# Reshaping a minibinder against the cDENN domain of yeast ANR2

Our target is the cDENN domain of ANR2, an uncharacterized protein from Saccharomyces cerevisiae. The site is a largely helical surface, rich in leucines and aromatic side chains, with a neighboring loop and a scattering of charged residues.

Here is the target sequence: HLVEYLPYWTRKLGPLIFPLWKASLLQSRILILVPQGESFELCNSLAYCVFLISMLPKNLIGNHVSDEYIKPIFTVSTSDIPFLESFKKGNGYVATTSEEILLYKPEIYDIVVKLTSSSTIEESPEKEVEILTASGEQNKATPLDLEVYEKLILG

And here is the starting minibinder, 89 residues long: GEKEILEIKLKLKGGKEVEYEVPIPKELLSEDEEEKKKELEELKEYLTSFRKAGIEYMKKLDEASKKKGGKPLTQKEILEAYKKAIESN

Structure prediction before any mutation:
């Protein structure tokens, strides 16, 4: 249920929820890479959570930034590449895929969220999630993101 | 699919009130009406924090964009808007 998924993902991502959230507010094209053996239902719940936290009242944002919501596309594959190509920079989406080959087409996405399954009890949550730009740079939580996390999620 | 409408009302800094609707697919909610009602209230509380922070951030971005006549913001300007939004909260 959604009431369980939202706390689950904010806990699993930790402060990384904020780079992802900021990207969604800015109409980024977001791919979520589903690890082998992981549930698509669970990973699509992340896509929906990203959509939900990005929904803001249109009448408050002004007309100098986009007032459209990021589009939840959910599961995609290589057969969906032509559809994904129709989204340009500034026309955001959030989709899930198990097909790593989509990452070799950097023109269709702005960031990728790599979800990895923990194979040991002692692995940290940060090692289980990475956010990378299409150019391969890590999109890390900043000290300000940690402060926001404490205020909004833990408080 | 069928959707439930979650109505969210926010009171912003300066006393302004905003209201909007969030559609939630019914398959993501409990089938029991009493449990569904409780779930919607918990979701409202959880989402309210993100909404308030998001509105401040997008306002700062809009203010910065307006100063440039609507031109794209640099990454430095985007980070400064974020910092300002956190400081005003």
């Amino acid at each position: 249920h959604l009431v369980e998924y939202l706390p689950y993902w904010t806990r699993k991502l930790g402060p990384l929820i904020f780079p992802l959230w900021k990207a969604s507010l800015l109409q980024s094209r977001i791919l979520i890479l589903v690890p082998q053996g992981e549930s698509f239902e669970l990973c699509n719940s992340l896509a929906y959570c990203v959509f939900l936290i990005s929904m803001l009242p249109k009448n408050l944002i002004g007309n100098h930034v986009s007032d459209e919501y990021i589009k939840p596309i959910f599961t995609v594959s290589t057969s969906d590449i032509p559809f994904l190509e129709s989204f340009k920079k500034g026309n955001g989406y959030v989709a899930t895929t198990s097909e790593e080959i989509l990452l070799y087409k950097p023109e269709i996405y702005d960031i990728v969220v790599k979800l990895t399954s923990s194979s040991t009890i002692e692995e940290s949550p940060e090692k289980e999630v990475e956010i990378l730009t299409a150019s391969g740079e890590q999109n890390k939580a900043t000290p300000l993101d940690l402060e926001v996390y404490e205020k909004l999620i833990l408080g | 699919g069928e959707k439930e409408i979650l109505e969210i009302k926010l009171k912003l800094k300066g006393g302004k009130e905003v209201e909007y609707e969030v559609p939630i697919p019914k398959e993501l909610l409990s089938e029991d009406e009493e449990e569904k009602k409780k779930e919607l209230e918990e979701l409202k509380e959880y989402l309210t924090s993100f909404r308030k922070a998001g509105i401040e951030y997008m306002k700062k971005l809009d203010e910065a964009s307006k100063k440039k006549g609507g031109k794209p913001l640099t990454q430095k300007e985007i980070l400064e808007a974020y910092k300002k939004a956190i400081e005003s909260n």

The binder lays its second strand along the target's loop around Met55 and Pro57, and sets a helix against target residues including Leu6, Phe18 and Trp21. The structures are computed, and every effect on binding is a judgment drawn from a model's assessment of the interface, with nothing measured. We compare each variant with the parent sequence, meaning the best design up to that point.

## 1. L28Y and Y46P

Binder Leu28 rests against target Tyr48 and shares a backbone hydrogen bond with Leu2. In the binder's helix, Tyr46 touches target Leu6 and hydrogen-bonds to Thr10.

With both replaced, the variant is predicted to bind more tightly, and it becomes the parent sequence. Tyr28 lies against the target's Leu2 and Tyr48, while Pro46 keeps only target Leu6. The new ring may cover its nonpolar patch better, but we cannot divide the credit between the changes.

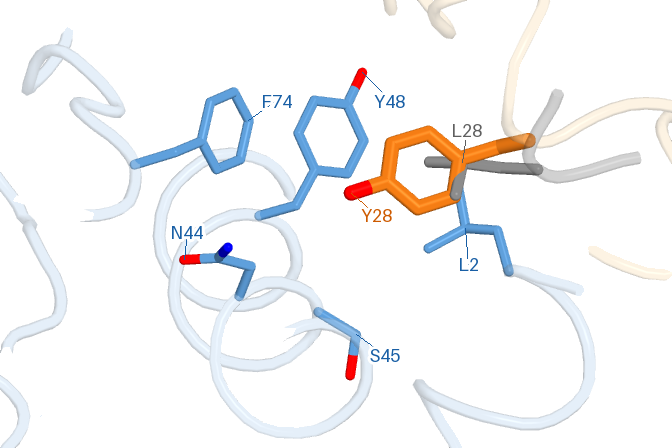
L28Y near target Leu2, Tyr48 and Phe74, with the old side chain in gray, the new one in orange and target residues in blue. Throughout, dashed lines are the polar contacts of just the one model drawn; only those that persist from model to model count as bonds in the text.

## 2. R51L

Arg51, in the binder's helix, donates a hydrogen bond to the backbone of target Leu52.

Leucine here is predicted to make the design bind more tightly, so we carry it forward. Yet it only grazes target Ile53. Since it adds so little contact, the benefit may come from removing a charge that is costly to bury in hydrophobic surroundings.

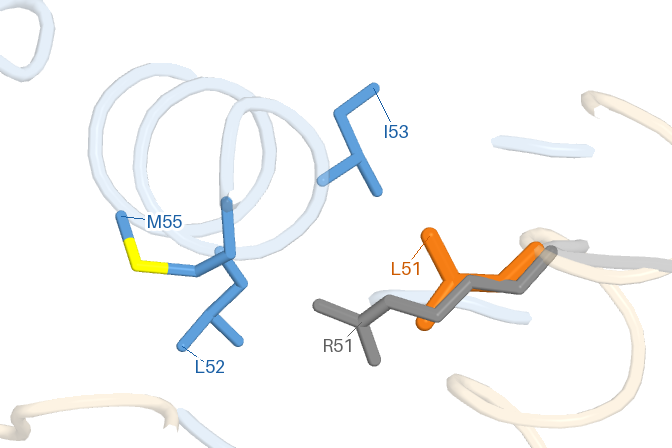
R51L beside target Leu52, Ile53 and Met55.

## 3. Y20M and E87N

The binder's strand residue Tyr20 lies along target Met55, Leu56 and Pro57. Its loop residue Glu87 has no lasting contact with the target.

Predicted binding is essentially unchanged, and the parent sequence stays. Met20 covers the same stretch as the tyrosine, and Asn87 remains unengaged, which suggests that a flexible nonpolar chain can stand in for this ring.

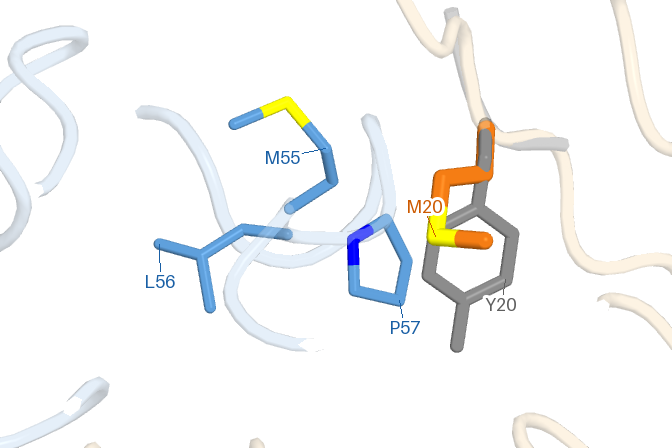
Y20M alongside target Met55, Leu56 and Pro57.

## 4. E19T and I86L

Glu19, on the binder's strand, holds target Lys58 through a backbone hydrogen bond and a salt bridge. Binder Ile86, in a loop, touches target Pro57.

This pair is predicted to bind far more weakly, and we leave it behind. The binder shifts position. Its Thr19 keeps the backbone bond without the salt bridge, and its Leu86 moves to target Leu25 and Leu26. The displacement may be the larger problem, though either change could cause it.

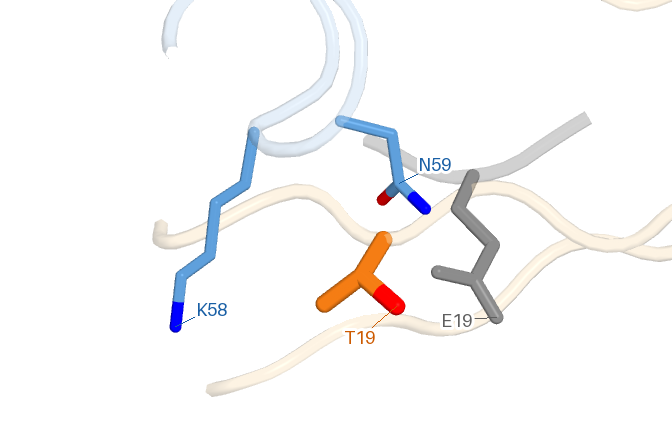
E19T with target Lys58 and Asn59.

## 5. K38L

Lys38 sits in the binder's helix without a regular partner on the target.

The variant is predicted to bind about as tightly as the parent sequence, which we keep. Leucine finds no partner either, so this position probably contributes little to the interface.

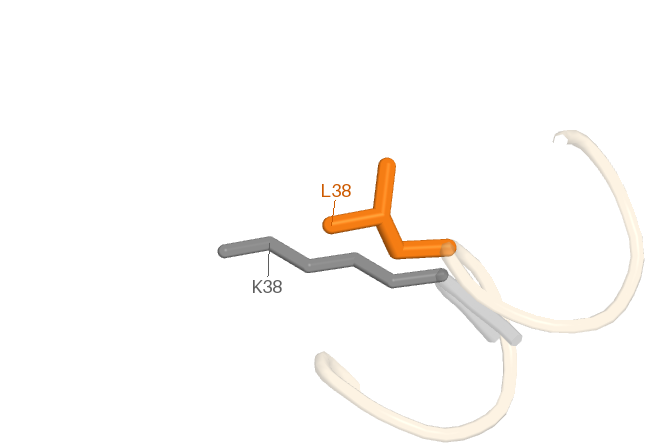
K38L, with no target residue near enough to show.

## 6. A53V, L79I and I86L

The binder's helical Ala53 touches target Leu152. Among its loop residues, Leu79 meets target Leu56 and Leu60, and Ile86 meets target Pro57.

Together, the changes give a design predicted to bind more weakly, and none is kept. Val53 adds target Phe18 and Val148, Ile79 trades target Leu60 for Val65, and Leu86 adds target Leu60. These contacts do not explain the loss, and we cannot single out a culprit.

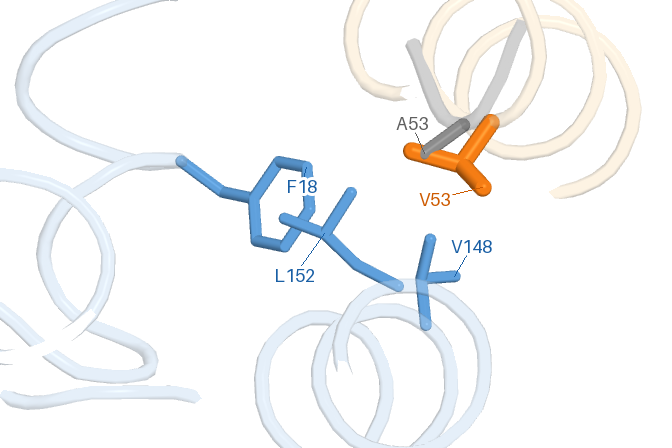
A53V among target Phe18, Val148 and Leu152.

## 7. K13E

Here we reverse the charge of Lys13, a binder loop residue with no persistent target contact.

The prediction is for much the same binding, so the parent sequence stands. Glu13 also stays clear of the target, presumably too far away for its charge to matter.

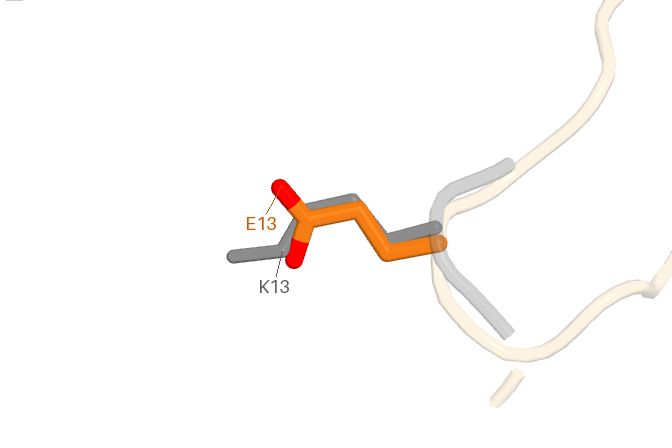
K13E, with no target residue within drawing distance.

## 8. P23E

Pro23, in the binder's strand, sits against target Met55.

This variant is predicted to bind more weakly, though with some doubt, and we keep proline. The glutamate merely brushes target Phe51 and Met55. A carboxylate prefers water, so it may suit this nonpolar spot less well than proline's compact ring.

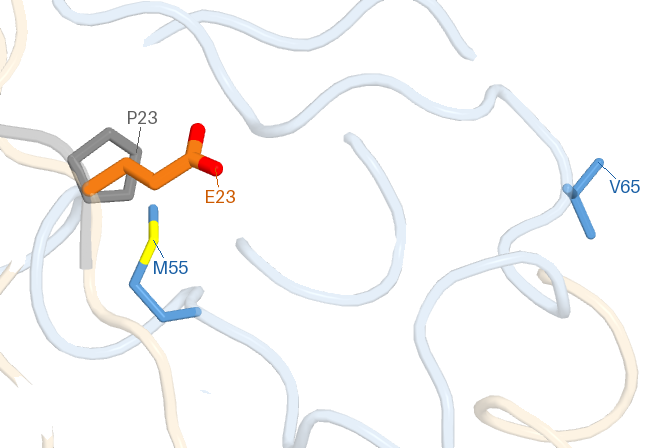
P23E near target Met55 and Val65.

## 9. F50Y

From the binder's helix, Phe50 reaches into a pocket formed by target Ile17, Phe18, Trp21 and Ile53. Tyrosine adds one hydroxyl.

The result is predicted to bind far more weakly, and phenylalanine stays. The binder sits differently, with Tyr50 hydrogen-bonding to the target's Thr10 and Leu6 backbone while leaving Phe18 and Trp21. The pocket probably cannot accommodate the hydroxyl in the original arrangement. Notice that new hydrogen bonds need not repay a lost hydrophobic fit.

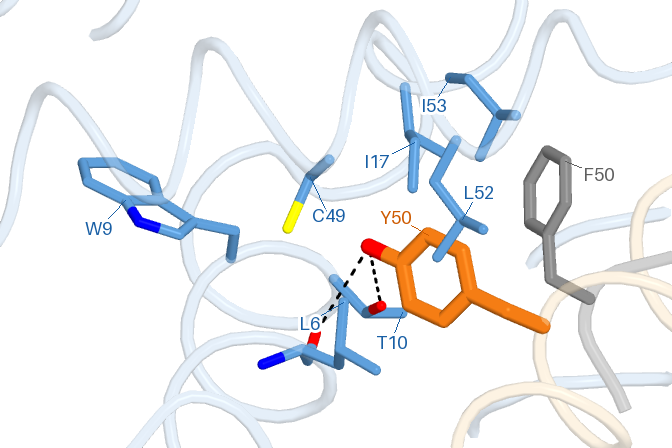
F50Y amid target Leu6, Thr10, Ile17 and Ile53.

## 10. V22I, K36A and K38L

Val22, on the binder's strand, touches target Met55. The binder's helical Lys36 and Lys38 make no sustained contact.

This combination is predicted to bind slightly more tightly, and all three changes enter the parent sequence. Ile22 reaches target Leu52 as well as Met55, while the other two positions remain off the interface. The extra methyl group is a plausible source of the gain, but it is not tested alone.

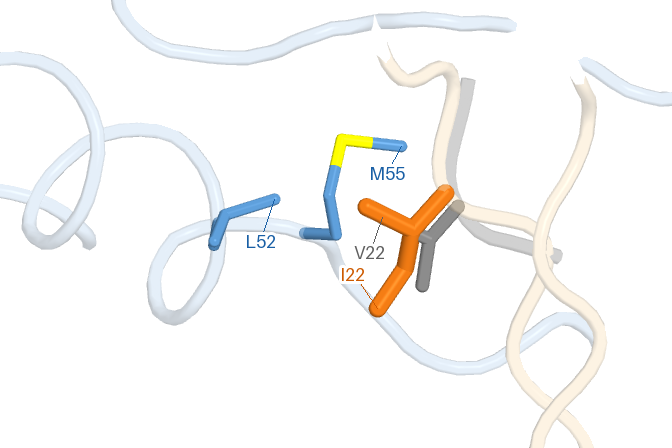
V22I next to target Leu52 and Met55.

## 11. Y57W

Tyr57, in the binder's helix, contacts target Phe18, Leu144 and Val148 and hydrogen-bonds to Asp145.

Tryptophan leaves predicted binding about level, so we retain tyrosine. The larger ring preserves those interactions and extends to target Trp21 and Lys22. Apparently either aromatic hydrogen-bond donor serves, and the added surface brings no net benefit.

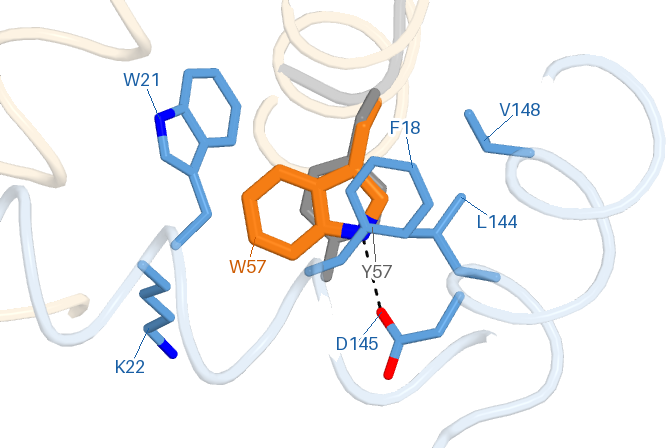
Y57W with target Phe18, Trp21, Asp145 and Val148.

## 12. Y20I, Y28E and Y57F

Now three binder tyrosines change. Tyr20 lines target Met55 through Pro57; Tyr28 touches target Leu2, Tyr48 and Phe74; and Tyr57 bonds to target Asp145 amid nonpolar neighbors.

The variant is predicted to bind far more weakly and is dropped. It has no reliable modelled placement, so we cannot describe new contacts. Losing two rings and a hydrogen-bond donor, while putting a charge at a hydrophobic patch, may undermine several footholds at once.

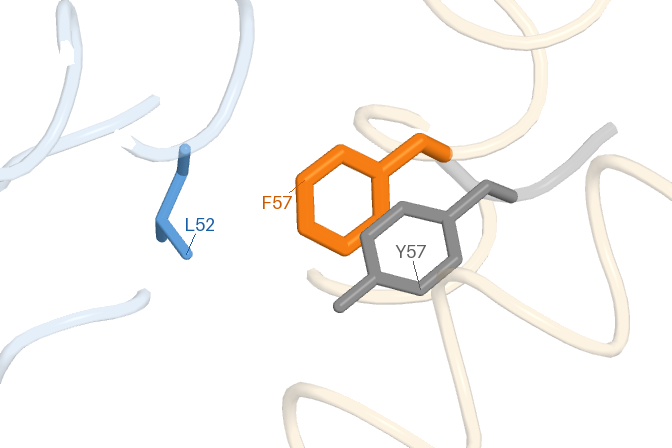
Y57F near target Leu52, with the old binder superimposed on the new pose.

## 13. P23W and E39N

Binder Pro23 now touches target Phe51 and Met55, and its backbone hydrogen-bonds to target Tyr48. The binder's helical Glu39 just skims target His1 and Val3.

We get a design predicted to bind more weakly, and keep neither change. Trp23 still meets target Phe51 and Met55, and Asn39 stays peripheral, but binder Tyr20, Ile24 and Pro25 all lose contacts. The bulky ring may disturb the strand's seating, though Asn39 could contribute.

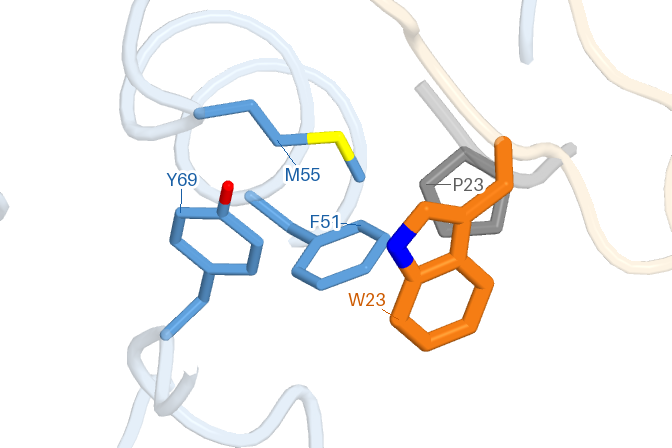
P23W beside target Phe51, Met55 and Tyr69.

## 14. I22A, A53V and E56S

On the binder, Ile22 contacts target Leu52 and Met55, Ala53 contacts target Phe18 and Leu152, and the helical Glu56 forms a salt bridge with target Lys151.

Computed binding hardly moves, and neither does our choice of parent sequence. Ala22 scarcely reaches target Leu52, Val53 meets target Trp21, and Ser56 disengages. The binder also repositions, with its Tyr20 and Ile24 picking up target Leu52, which may offset the losses.

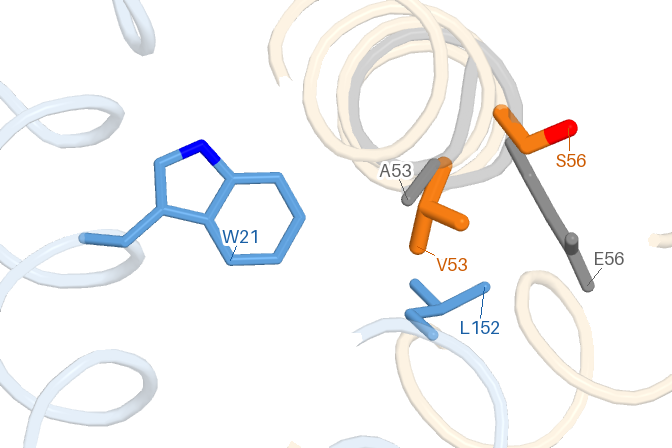
A53V and E56S with target Trp21 and Leu152, the old binder overlaid on the new pose.

## 15. Y28F and E56S

Binder Tyr28 lies against target Leu2, Tyr48 and Phe74, while binder Glu56 pairs with target Lys151.

This variant is predicted to bind more weakly, so we set it aside. Phe28 keeps its aromatic partners but loses target Leu2, as do binder Ile24 and Leu43, and the salt bridge disappears. Because variant 14 tolerates E56S, suspicion falls on the missing hydroxyl, although that comparison involves other changes and a different pose.

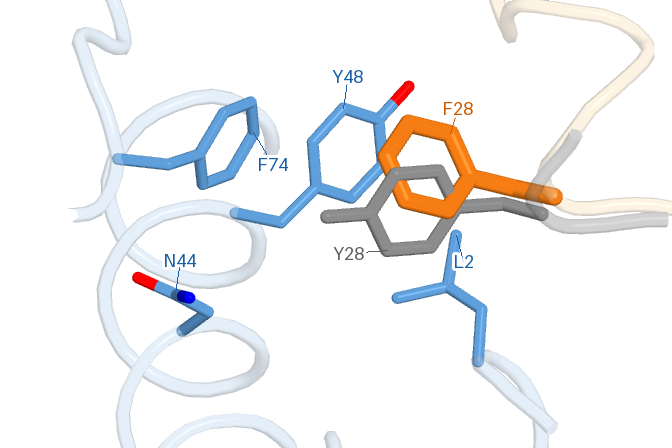
Y28F among target Leu2, Asn44, Tyr48 and Phe74.

## 16. E19T and Q75R

We return to binder Glu19, with its backbone bond and salt bridge to target Lys58. The binder's loop residue Gln75 touches target Leu26 and hydrogen-bonds to the backbone of Leu25.

Binding is predicted to be comparable, and the parent sequence remains. Thr19 preserves the backbone bond, while Arg75 keeps glutamine's contacts and adds target Gln27 and a salt bridge to Glu68. One ion pair may compensate for another, or the backbone bond may be what counts at binder position 19. Looking back, this hints at a role for I86L in variant 4.

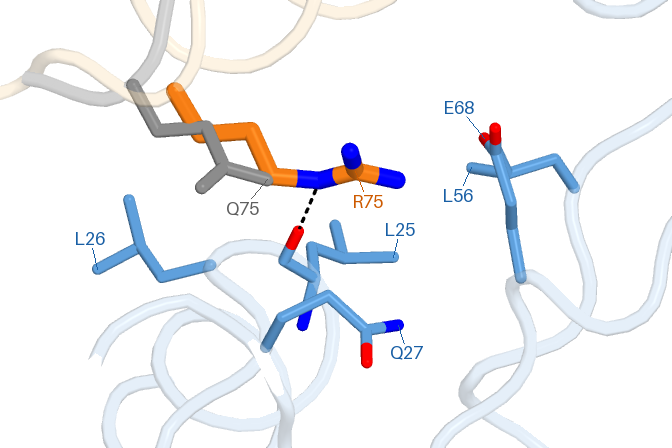
Q75R near target Leu25, Leu26, Gln27 and Glu68.

## 17. E42V and F50W

Both changes fall in the binder's helix, where Glu42 touches target Val3 and Phe50 nestles among target Ile17, Phe18, Trp21 and Ile53.

The pair is predicted to bind far more weakly and goes no further. Val42 retains target Val3. Trp50 spreads to target Leu6, Cys49 and Leu152 and hydrogen-bonds to Thr10, but leaves Phe18. We cannot exclude an effect of Val42, but the resemblance to F50Y suggests a pocket that resists larger rings bearing polar groups.

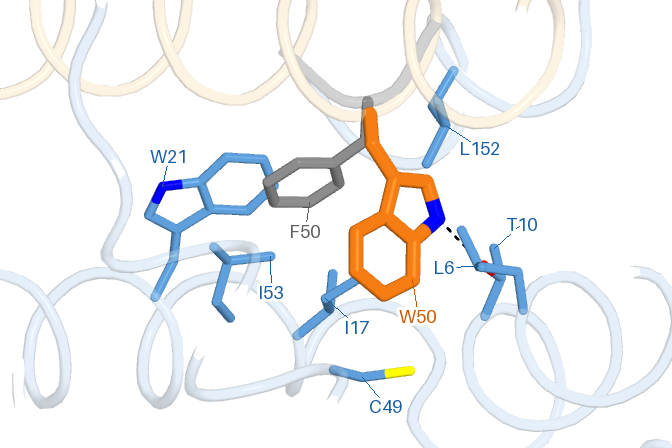
F50W surrounded by target Leu6, Thr10, Ile17, Trp21 and Ile53.

## 18. P46K

Pro46, in the binder's helix, rests on target Leu6 and Pro7.

With lysine, the binder is predicted to bind more weakly, so proline stays. Lys46 holds only target Pro7, and farther along, binder Glu56 loses its salt bridge to target Lys151. Lysine generally suits a helix better than proline, but this patch seems to prefer a compact nonpolar partner.

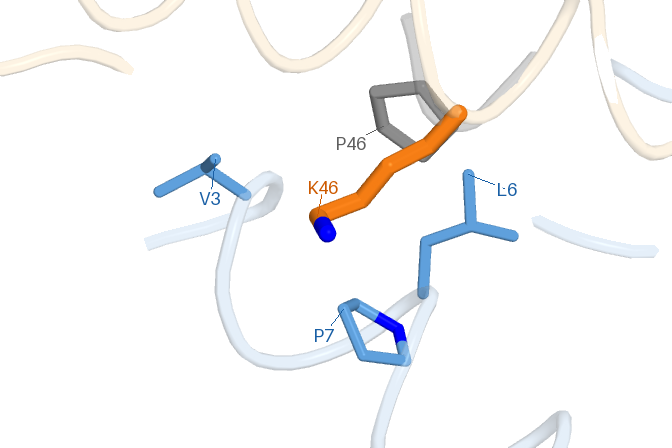
P46K by target Val3, Leu6 and Pro7.

## 19. Y82L

The binder's loop residue Tyr82 spans target Trp21, Leu25 and Pro57.

The leucine variant is predicted to bind more weakly, and we keep tyrosine. Leu82 retains target Trp21 and finds Leu60, but gives up Leu25 and Pro57. The long, flat ring probably bridges the target's helix and loop more effectively.

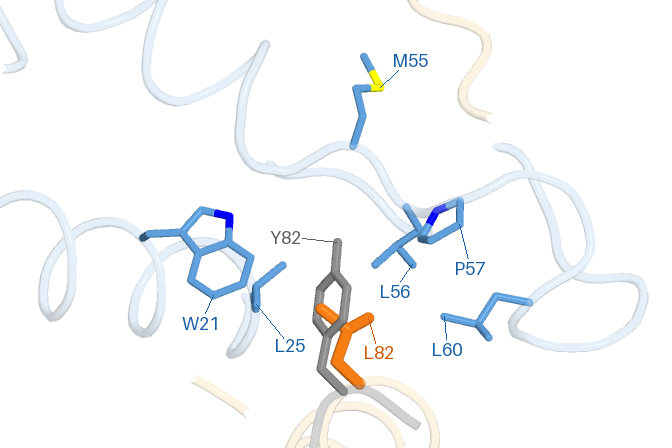
Y82L with target Trp21, Leu25, Pro57 and Leu60.

## The resulting design and what the target wants

The best design overall is variant 10, carrying L28Y, Y46P, R51L, V22I, K36A and K38L. It is predicted to bind far more tightly than the starting design, and its interface is modelled with confidence.

Here is its sequence: GEKEILEIKLKLKGGKEVEYEIPIPKEYLSEDEEEAKLELEELKEPLTSFLKAGIEYMKKLDEASKKKGGKPLTQKEILEAYKKAIESN

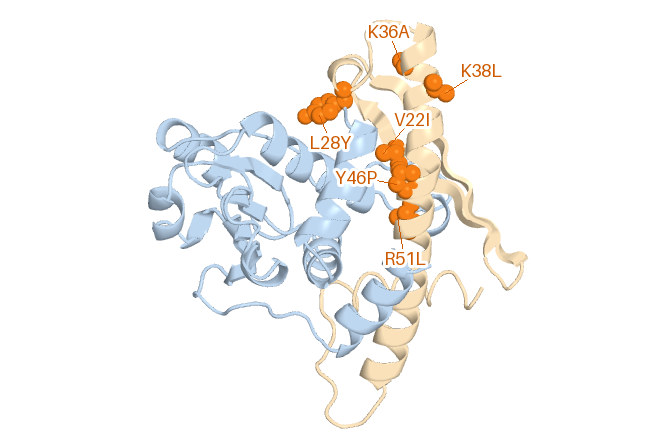
The whole final complex, with the target in pale blue, the binder in pale orange and side chains that differ from the start as orange spheres.

So what do the predictions favor? At the center, they favor phenylalanine at binder position 50, facing target Ile17, Phe18, Trp21 and Ile53. Nearby in the binder's helix, they prefer proline to lysine at 46 and leucine to arginine at 51.

Around that center, they favor aromatic side chains: binder Tyr28 against target Leu2, Tyr48 and Phe74, binder Tyr82 between target Trp21 and Pro57, and tyrosine or tryptophan at binder position 57 to bond with target Asp145. Along the binder's strand, the favored pattern is a backbone bond from position 19 to target Lys58, nonpolar surface at 20 and, less strictly, 22, and proline at 23.

Individual salt bridges look negotiable, and changes away from the interface do little by themselves. The predictions argue against bulk, and probably charge, at binder position 23, against replacing several interface tyrosines together, and especially against enlarging binder Phe50, even when the larger ring offers a new hydrogen bond.